# Substitutions at a nanobody interface with a Leminorella grimontii protein

The surface covered by the nanobody was a stretch of β-sheet and its bordering loops, where aromatic side chains lay among acidic residues and arginines. It belongs to a nucleotide modification associated domain-containing protein from Leminorella grimontii, of which the sequence used may be a single domain.

Target: MSLASYDQPDLQPFSFPAGWYIRSNRFTTLNPEALGPSDWEKPLFLFEDIAQFEFLTNGDRWTIDVGYYPEDSPEGAFGCYLIKNVDWQEPEDEFRSRSQPEAAKKIQLWIDRISGEK

Starting nanobody: QVQLVESGGGLVQAGGSLRLSCAASGFTYSIKAMAWYRQAPGKEREWVAAIDSQYGEPKYADSVKGRFTISRDNAKNTVYLQMNSLKPEDTAVYYCYVFRFGRYWGQGTQVTVSA

Structure prediction before any mutation:
């Protein structure tokens, strides 16, 4: 397998209502909790800057920021942040998990909640 | 390997000015935001000012609005706090703060404002 392996999992199929802007998205279905020791010996592309989604509504700018830290490490976890109006020092919500399904579920809940605030 | 190095603290008379600097290193990706916090003796640490790297929008605590100015040099990953019209109540240890996938703190720099 090369660096950009043919075997990389598909992107997580998030449901984005109209108005969401995808700045970046490398959030796949790869689940760190399902990996064995040898899996961590190759590039998994679990980076600090996995995904960033934005939504502008009623003068507010919402950002969902997703990363994994330490990168490509079995000791790492997904870190997910919900940011309102670029207030990174006081996130509206944050979530940390080694479980891709749990992180994906939380991110989708944020997408739905912010979209429904109209 | 993340390091935050503050400088510029010191003793100043009320009404005076100081400029704090914080240089951040050891980050492989863009820093999301930089900020200053402060802690006076016997008090909890409080937020003072913040600036994001993407839009460059400064934000301030009400107690410092109009007197303090935060700015950033993105090429150097350095944040500055220009503190004017200093008051004795501004006396505190000022901490540099960085947000990049988690929260990072400097070791602090003392600012003392004499009456």
């Amino acid at each position: 397998m090369s660096l950009a392996s043919y075997d990389q999992p598909d992107l997580q199929p998030f449901s984005f209502p109209a108005g969401w802007y995808i700045r970046s998205n490398r959030f796949t279905t790869l689940n760190p909790e399902a990996l064995g020791p040898s899996d961590w010996e190759k590039p998994l592309f679990l980076f600090e800057d996995i995904a960033q989604f934005e939504f502008l509504t009623n003068g507010d700018r919402w950002t969902i920021d997703v990363g994994y830290y330490p990168e490509d490490s079995p000791e790492g976890a997904f870190g997910c942040y919900l940011i309102k109006n670029v207030d990174w020092q006081e996130p509206e919500d944050e979530f940390r998990s080694r479980s891709q399904p749990e992180a994906a579920k939380k991110i989708q809940l944020w997408i739905d909640r912010i979209s429904g605030e109209k | 390997q993340v390091q935050l190095v503050e400088s510029g603290g010191g003793l100043v008379q009320a009404g005076g000015s100081l400029r704090l600097s914080c240089a951040a290193s050891g980050f492989t990706y863009s820093i999301k935001a930089m900020a200053w916090y402060r802690q006076a003796p016997g008090k909890e640490r409080e937020w003072v000012a913040a600036i994001d790297s993407q839009y460059g929008e400064p934000k301030y605590a009400d107690s410092v609005k109009g007197r303090f100015t935060i700015s950033r040099d993105n090429a150097k990953n350095t944040v500055y706090l220009q503190m004017n019209s200093l008051k004795p109540e501004d006396t505190a240890v000022y901490y540099c703060y960085v947000f990049r996938f988690g929260r990072y703190w400097g070791q602090g720099t003392q600012v003392t404002v004499s009456a």

All structures and binding effects described here were predicted by computation, and none was measured in a laboratory. Residues are numbered sequentially along each chain, without an antibody numbering scheme. In each round, substitutions were made in the incumbent, the best binder so far, and judged against it.

## CDR3 and CDR2 over the sheet

Round 1 tested F99Y in CDR3, where the phenylalanine rested against target Y81 and W88. The variant ranked far lower and could not be placed reliably on the target. The added hydroxyl may have been hard to accommodate in this version of the binder.

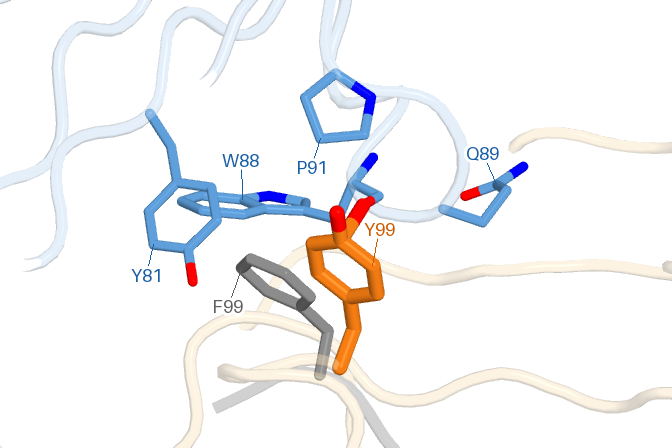
F99Y near target Y81, W88, Q89 and P91, with the old side chain gray, the new one orange and target residues blue. Here and below, any dashes link polar atoms that lie close in one sampled model; the text goes by what most predictions agree on, which may be fewer bonds.

Round 2 made Q54E in CDR2, at a glutamine that only grazed target R23, Q52 and E54. Predicted affinity was lower, and the binding mode was uncertain. Repulsion from target E54 was a plausible cause.

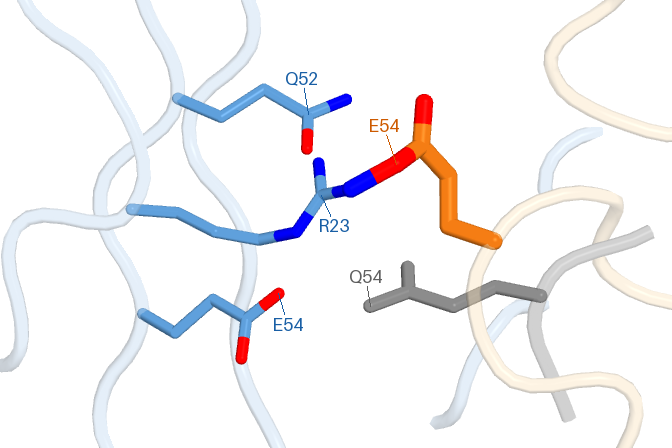
Q54E beside target R23, Q52 and E54.

In round 3, F99N replaced the ring lying against target Y81 and W88 with a small amide. The predicted effect was negative. No dependable structure emerged, but asparagine probably covered these aromatic residues poorly.

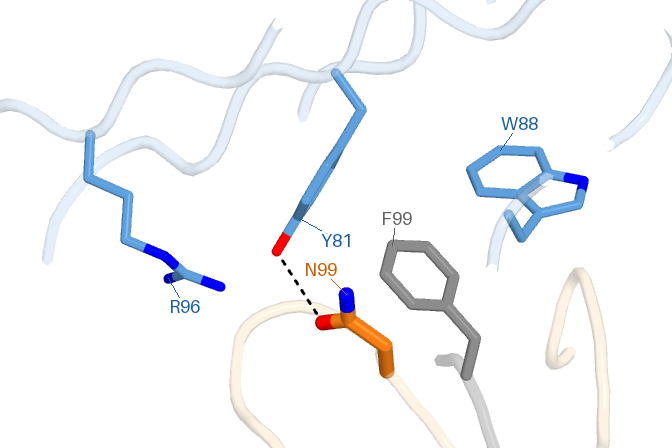
F99N with target Y81, W88 and R96.

Round 4 tried Q54L at the glutamine bordering target R23, Q52 and E54. The ranking was essentially unchanged, and the starting design remained the incumbent. Leucine lay against target R23, and binder K32 gained a salt bridge to target D49, without evident benefit.

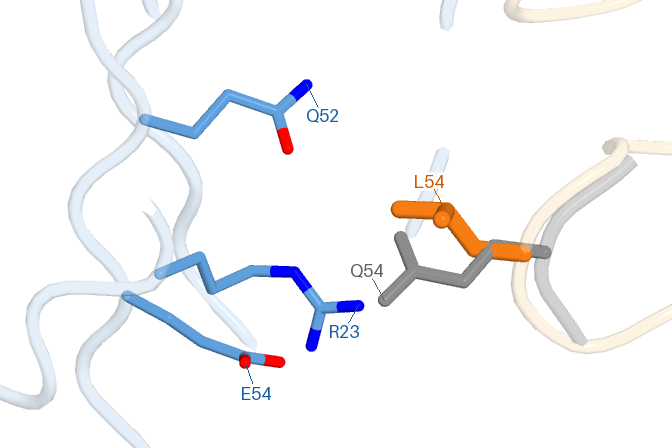
Q54L beside target R23, Q52 and E54.

## Target W88 and the charged flanks

Round 5 combined A33G+P58A. In CDR1, A33 packed against target W88, whereas P58 in CDR2 had no lasting contact. The pair ranked higher and became the incumbent. G33 only brushed target W88 and A58 stayed clear, but binder K32 now paired with target D49, and binder E57 met target V86. Removing a methyl group or a proline's constraint may have let the loops settle differently; neither substitution could be credited alone.

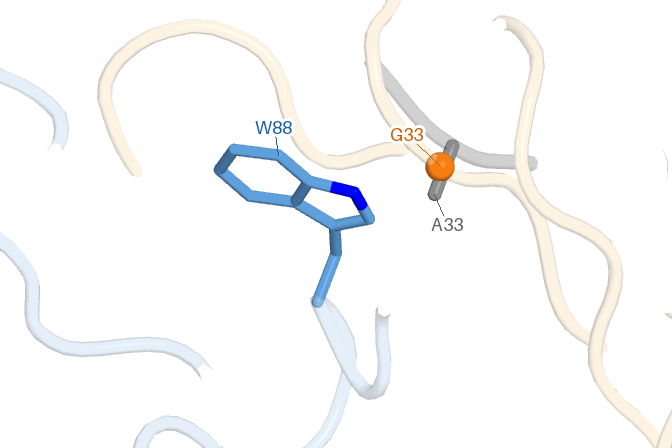
A33G next to target W88.

Round 6 applied Q54E to the new incumbent, whose glutamine leaned on target R23. Predicted affinity was lower. The glutamate formed a salt bridge with that arginine, but binder K32 lost its packing against target D65, and binder K59 its hydrogen bond to the backbone of target N85. These losses, or the nearby target E54, may have outweighed the new pairing.

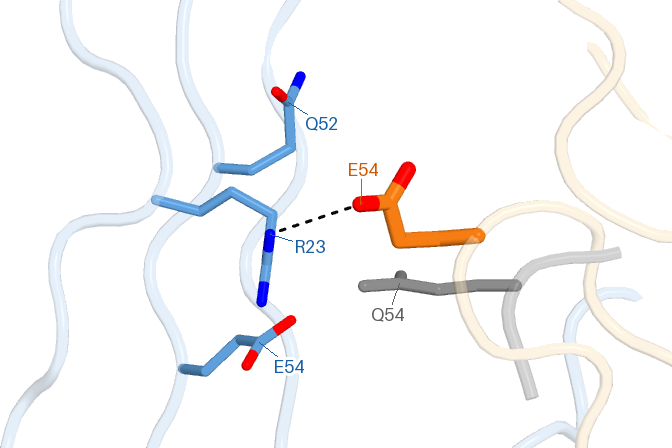
Q54E among target R23, Q52 and E54.

Round 7 introduced Q54L+R103E, altering the glutamine against target R23 and a CDR3 arginine salt-bridged to target E94. The predicted effect was strongly negative. L54 touched target R23 and W88, with a backbone hydrogen bond to the former, while E103 had no stable partner and binder Y29 lost target E71. Since Q54L had been neutral earlier, the charge reversal was the likelier cause, although it was not tested alone.

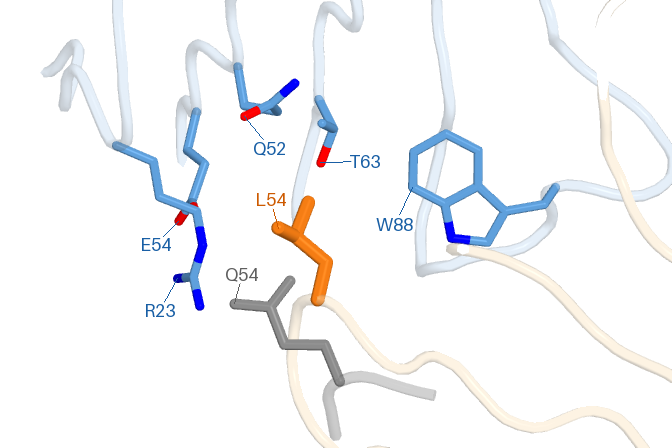
Q54L with target R23, Q52, E54, T63 and W88.

In round 8, F101K+R103D replaced a CDR3 ring lying on target E48 and G67, along with the arginine paired with target E94. This design ranked far lower and had no credible placement. Lost aromatic packing and an acid facing target E94 could each have contributed.

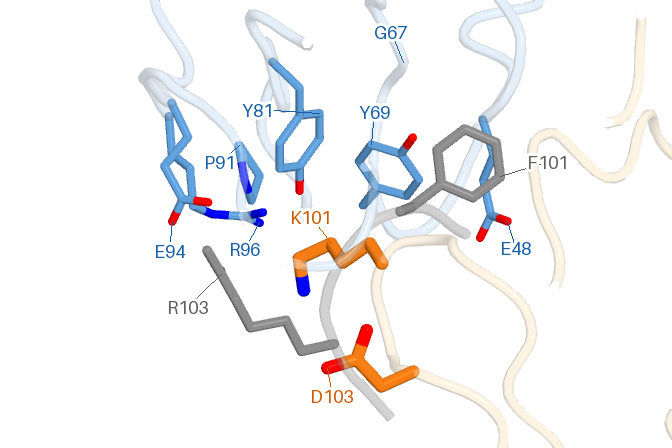
F101K+R103D with target residues including E48, G67, Y81 and E94.

Round 9 tested D52T in CDR2, where the aspartate touched target V86. Predicted affinity was much lower, and the complex was not modelled with confidence. That modest contact did not explain so large an effect.

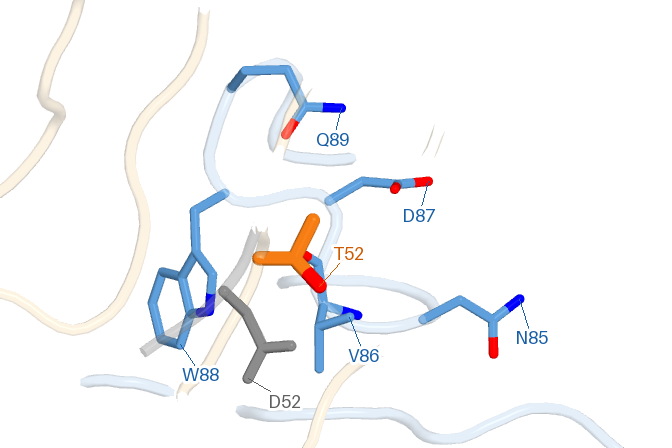
D52T laid onto the earlier design's pose, beside target N85 to Q89.

## Aromatic contacts and CDR1

Round 10 made F99Y+F101H, changing the rings that met target Y81 and W88, and target E48 and G67, respectively. The variant ranked far lower, with its orientation unresolved. Both substitutions added polarity to a packed region, but this round alone could not apportion the loss.

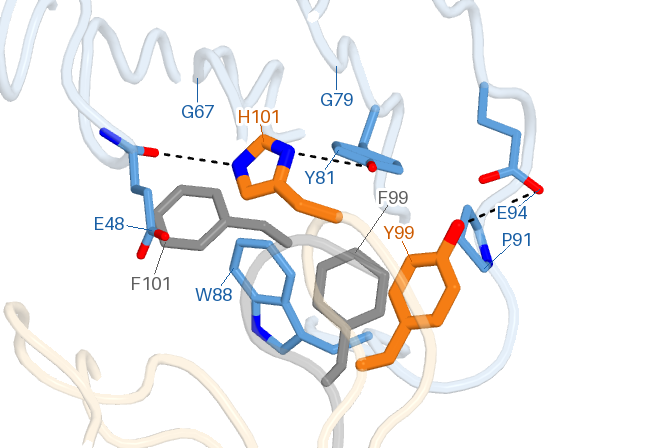
F99Y+F101H with target residues including E48, G67, Y81 and W88.

Round 11 paired Y55F+Y104L. Y55 in CDR2 hydrogen-bonded to target E54 and lay against target R61 and V86, while Y104 in CDR3 scarcely reached target Y69. The predicted effect was large and negative, and no reliable complex resulted. Losing the Y55 hydroxyl may have mattered, though Y104 might also have supported its own loop.

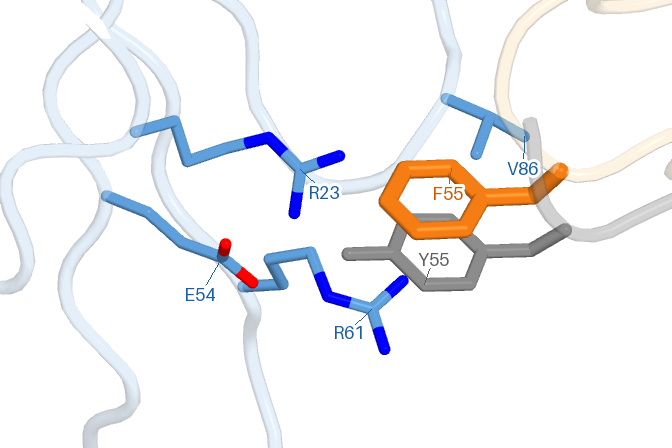
Y55F near target R23, E54, R61 and V86.

In round 12, G33I put a branched side chain where glycine had skimmed target W88. It ranked far lower. Isoleucine packed against the tryptophan, CDR1 contacts shifted from target E71 toward Y69, and binder K32 lost its salt bridge to target D49. Bulk here probably disturbed the fit of neighbouring residues.

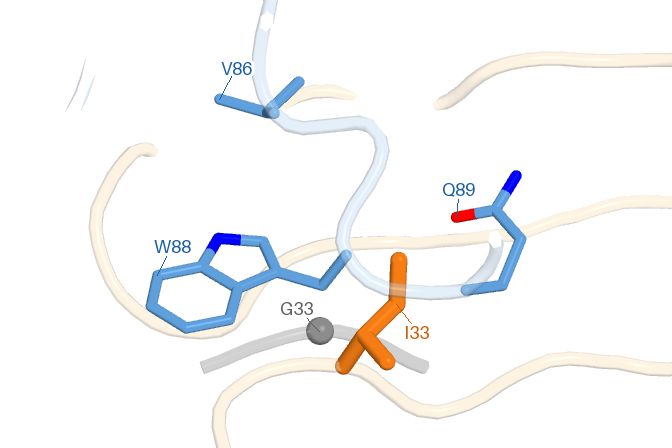
G33I beside target V86, W88 and Q89.

Round 13 made K32A, shortening a CDR1 lysine that formed salt bridges with target D49 and D65 and lay along target W88. Predicted affinity was far lower, and the binder's position became uncertain. Alanine presumably replaced neither the charge that suited the acids nor the long chain that covered the tryptophan.

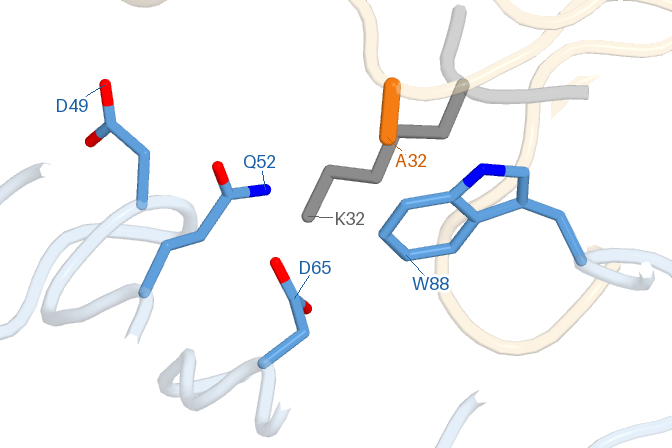
K32A with target D49, Q52, D65 and W88.

Round 14 applied F99Y alone to the incumbent, in which F99 still rested on target Y81 and W88. The variant ranked far higher and was carried forward. Y99 packed against target Q89, P91 and E94 and hydrogen-bonded to the last. In CDR1, T28 and Y29 engaged target Y69 and the S30 backbone bonded to target E48, while Y29 left target E71 and K32 stopped packing against target D65.

Only A33G+P58A distinguished this design from that of round 1, so the pair may have allowed a fit in which the hydroxyl found a partner. The comparison with round 10 likewise singled out F101H as harmful alongside Y99.

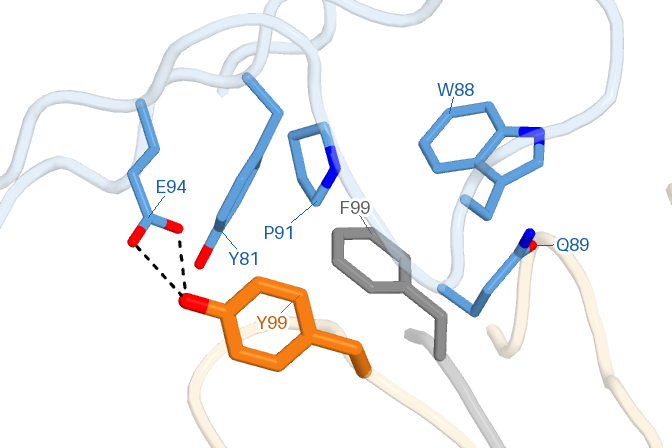
F99Y with target Y81, W88, Q89, P91 and E94.

## CDR2 against target R23, E54 and R61

Round 15 tested T28I+Y55R. Binder T28 hydrogen-bonded to target Y69, and binder Y55 bonded to target R23 and E54 while resting on R61. The predicted effect was negative. I28 kept only packing with target Y69. R55 formed a salt bridge with target E54 but lay close to the like charges of target R23 and R61. Repulsion, lost hydrogen bonds or both may have been responsible.

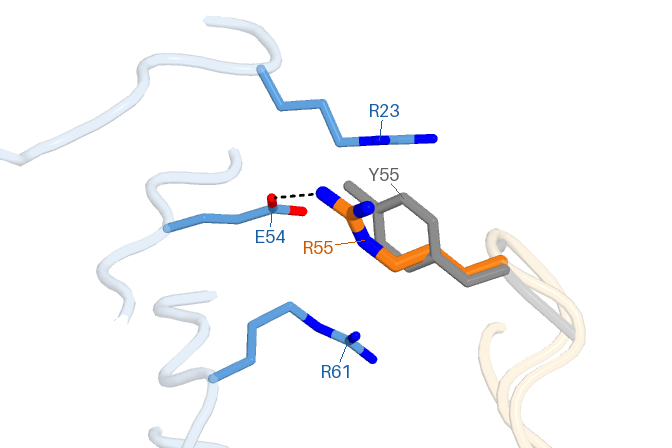
Y55R among target R23, E54 and R61.

Round 16 introduced Q54E into the Y99 incumbent, whose glutamine also lay against target R23. Predicted affinity was much lower, with no trustworthy binding mode. Glutamate had now been unfavourable in every background, consistent with repulsion from target E54.

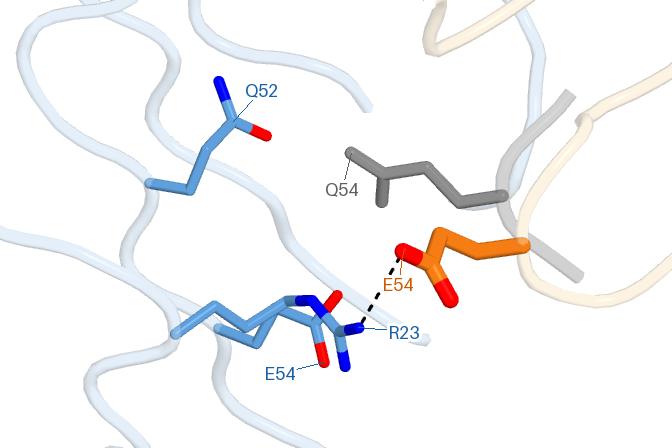
Q54E near target R23, Q52 and E54.

Round 17 combined D52N+Y99Q. Binder D52 formed a salt bridge with target R61 and touched V86, and binder Y99 engaged target Q89, P91 and E94. The design ranked far lower. It adopted a different pose, with N52 just reaching target E71 and Q99 against target Q8, R26 and F45. Removing the charge and the ring together probably left too little to favour the original arrangement.

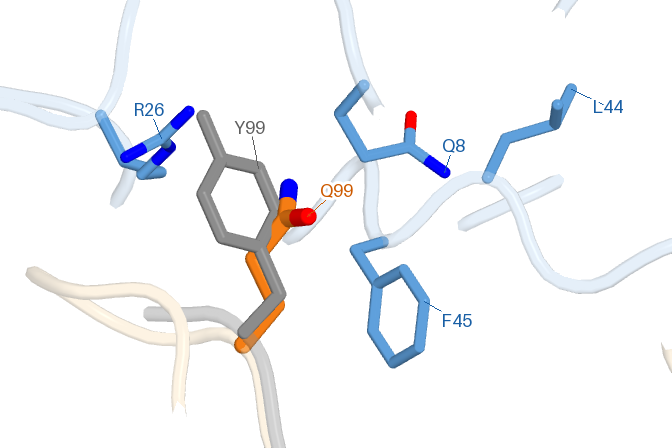
Y99Q with target Q8, R26, L44 and F45, the old binder laid onto the new pose.

## The interface as a whole

The best design, from round 14, carried A33G+P58A+F99Y. It ranked far higher than the starting nanobody, and its interface was predicted with confidence.

Final nanobody: QVQLVESGGGLVQAGGSLRLSCAASGFTYSIKGMAWYRQAPGKEREWVAAIDSQYGEAKYADSVKGRFTISRDNAKNTVYLQMNSLKPEDTAVYYCYVYRFGRYWGQGTQVTVSA

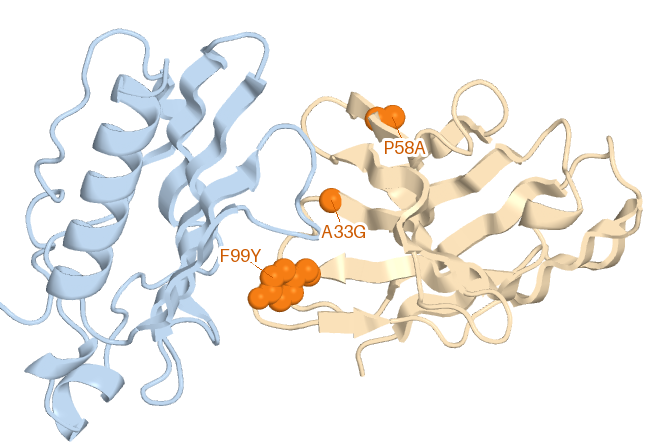
The final complex, with the target pale blue, the binder pale orange and side chains that differ from the start as orange spheres.

The predictions favoured aromatic residues in CDR3: phenylalanine at 101, spread over target G67, Y69, G79 and Y81, and tyrosine at 99, reaching target E94, provided A33G+P58A was present. They also favoured positive charge facing the acidic patch of target E48, D49 and D65. Binder K32 and R100 supplied it, although R100 was never varied. Beside target W88, binder position 33 was best kept small.

In CDR2, the preferred residues were aspartate at 52, opposite target R61, and tyrosine at 55, whose neutral hydroxyl appeared to suit the mixed charges of target R23 and E54. Binder position 54 accepted glutamine or, in the starting design, leucine.

The predictions disfavoured glutamate at binder position 54, isoleucine at 33, alanine at 32, threonine at 52, asparagine at 99 and histidine at 101. Acids at 103 and replacements of Y55 also appeared worth avoiding, though they were tested only in combination. A new salt bridge was no guarantee of higher predicted affinity where a like charge lay beside its partner.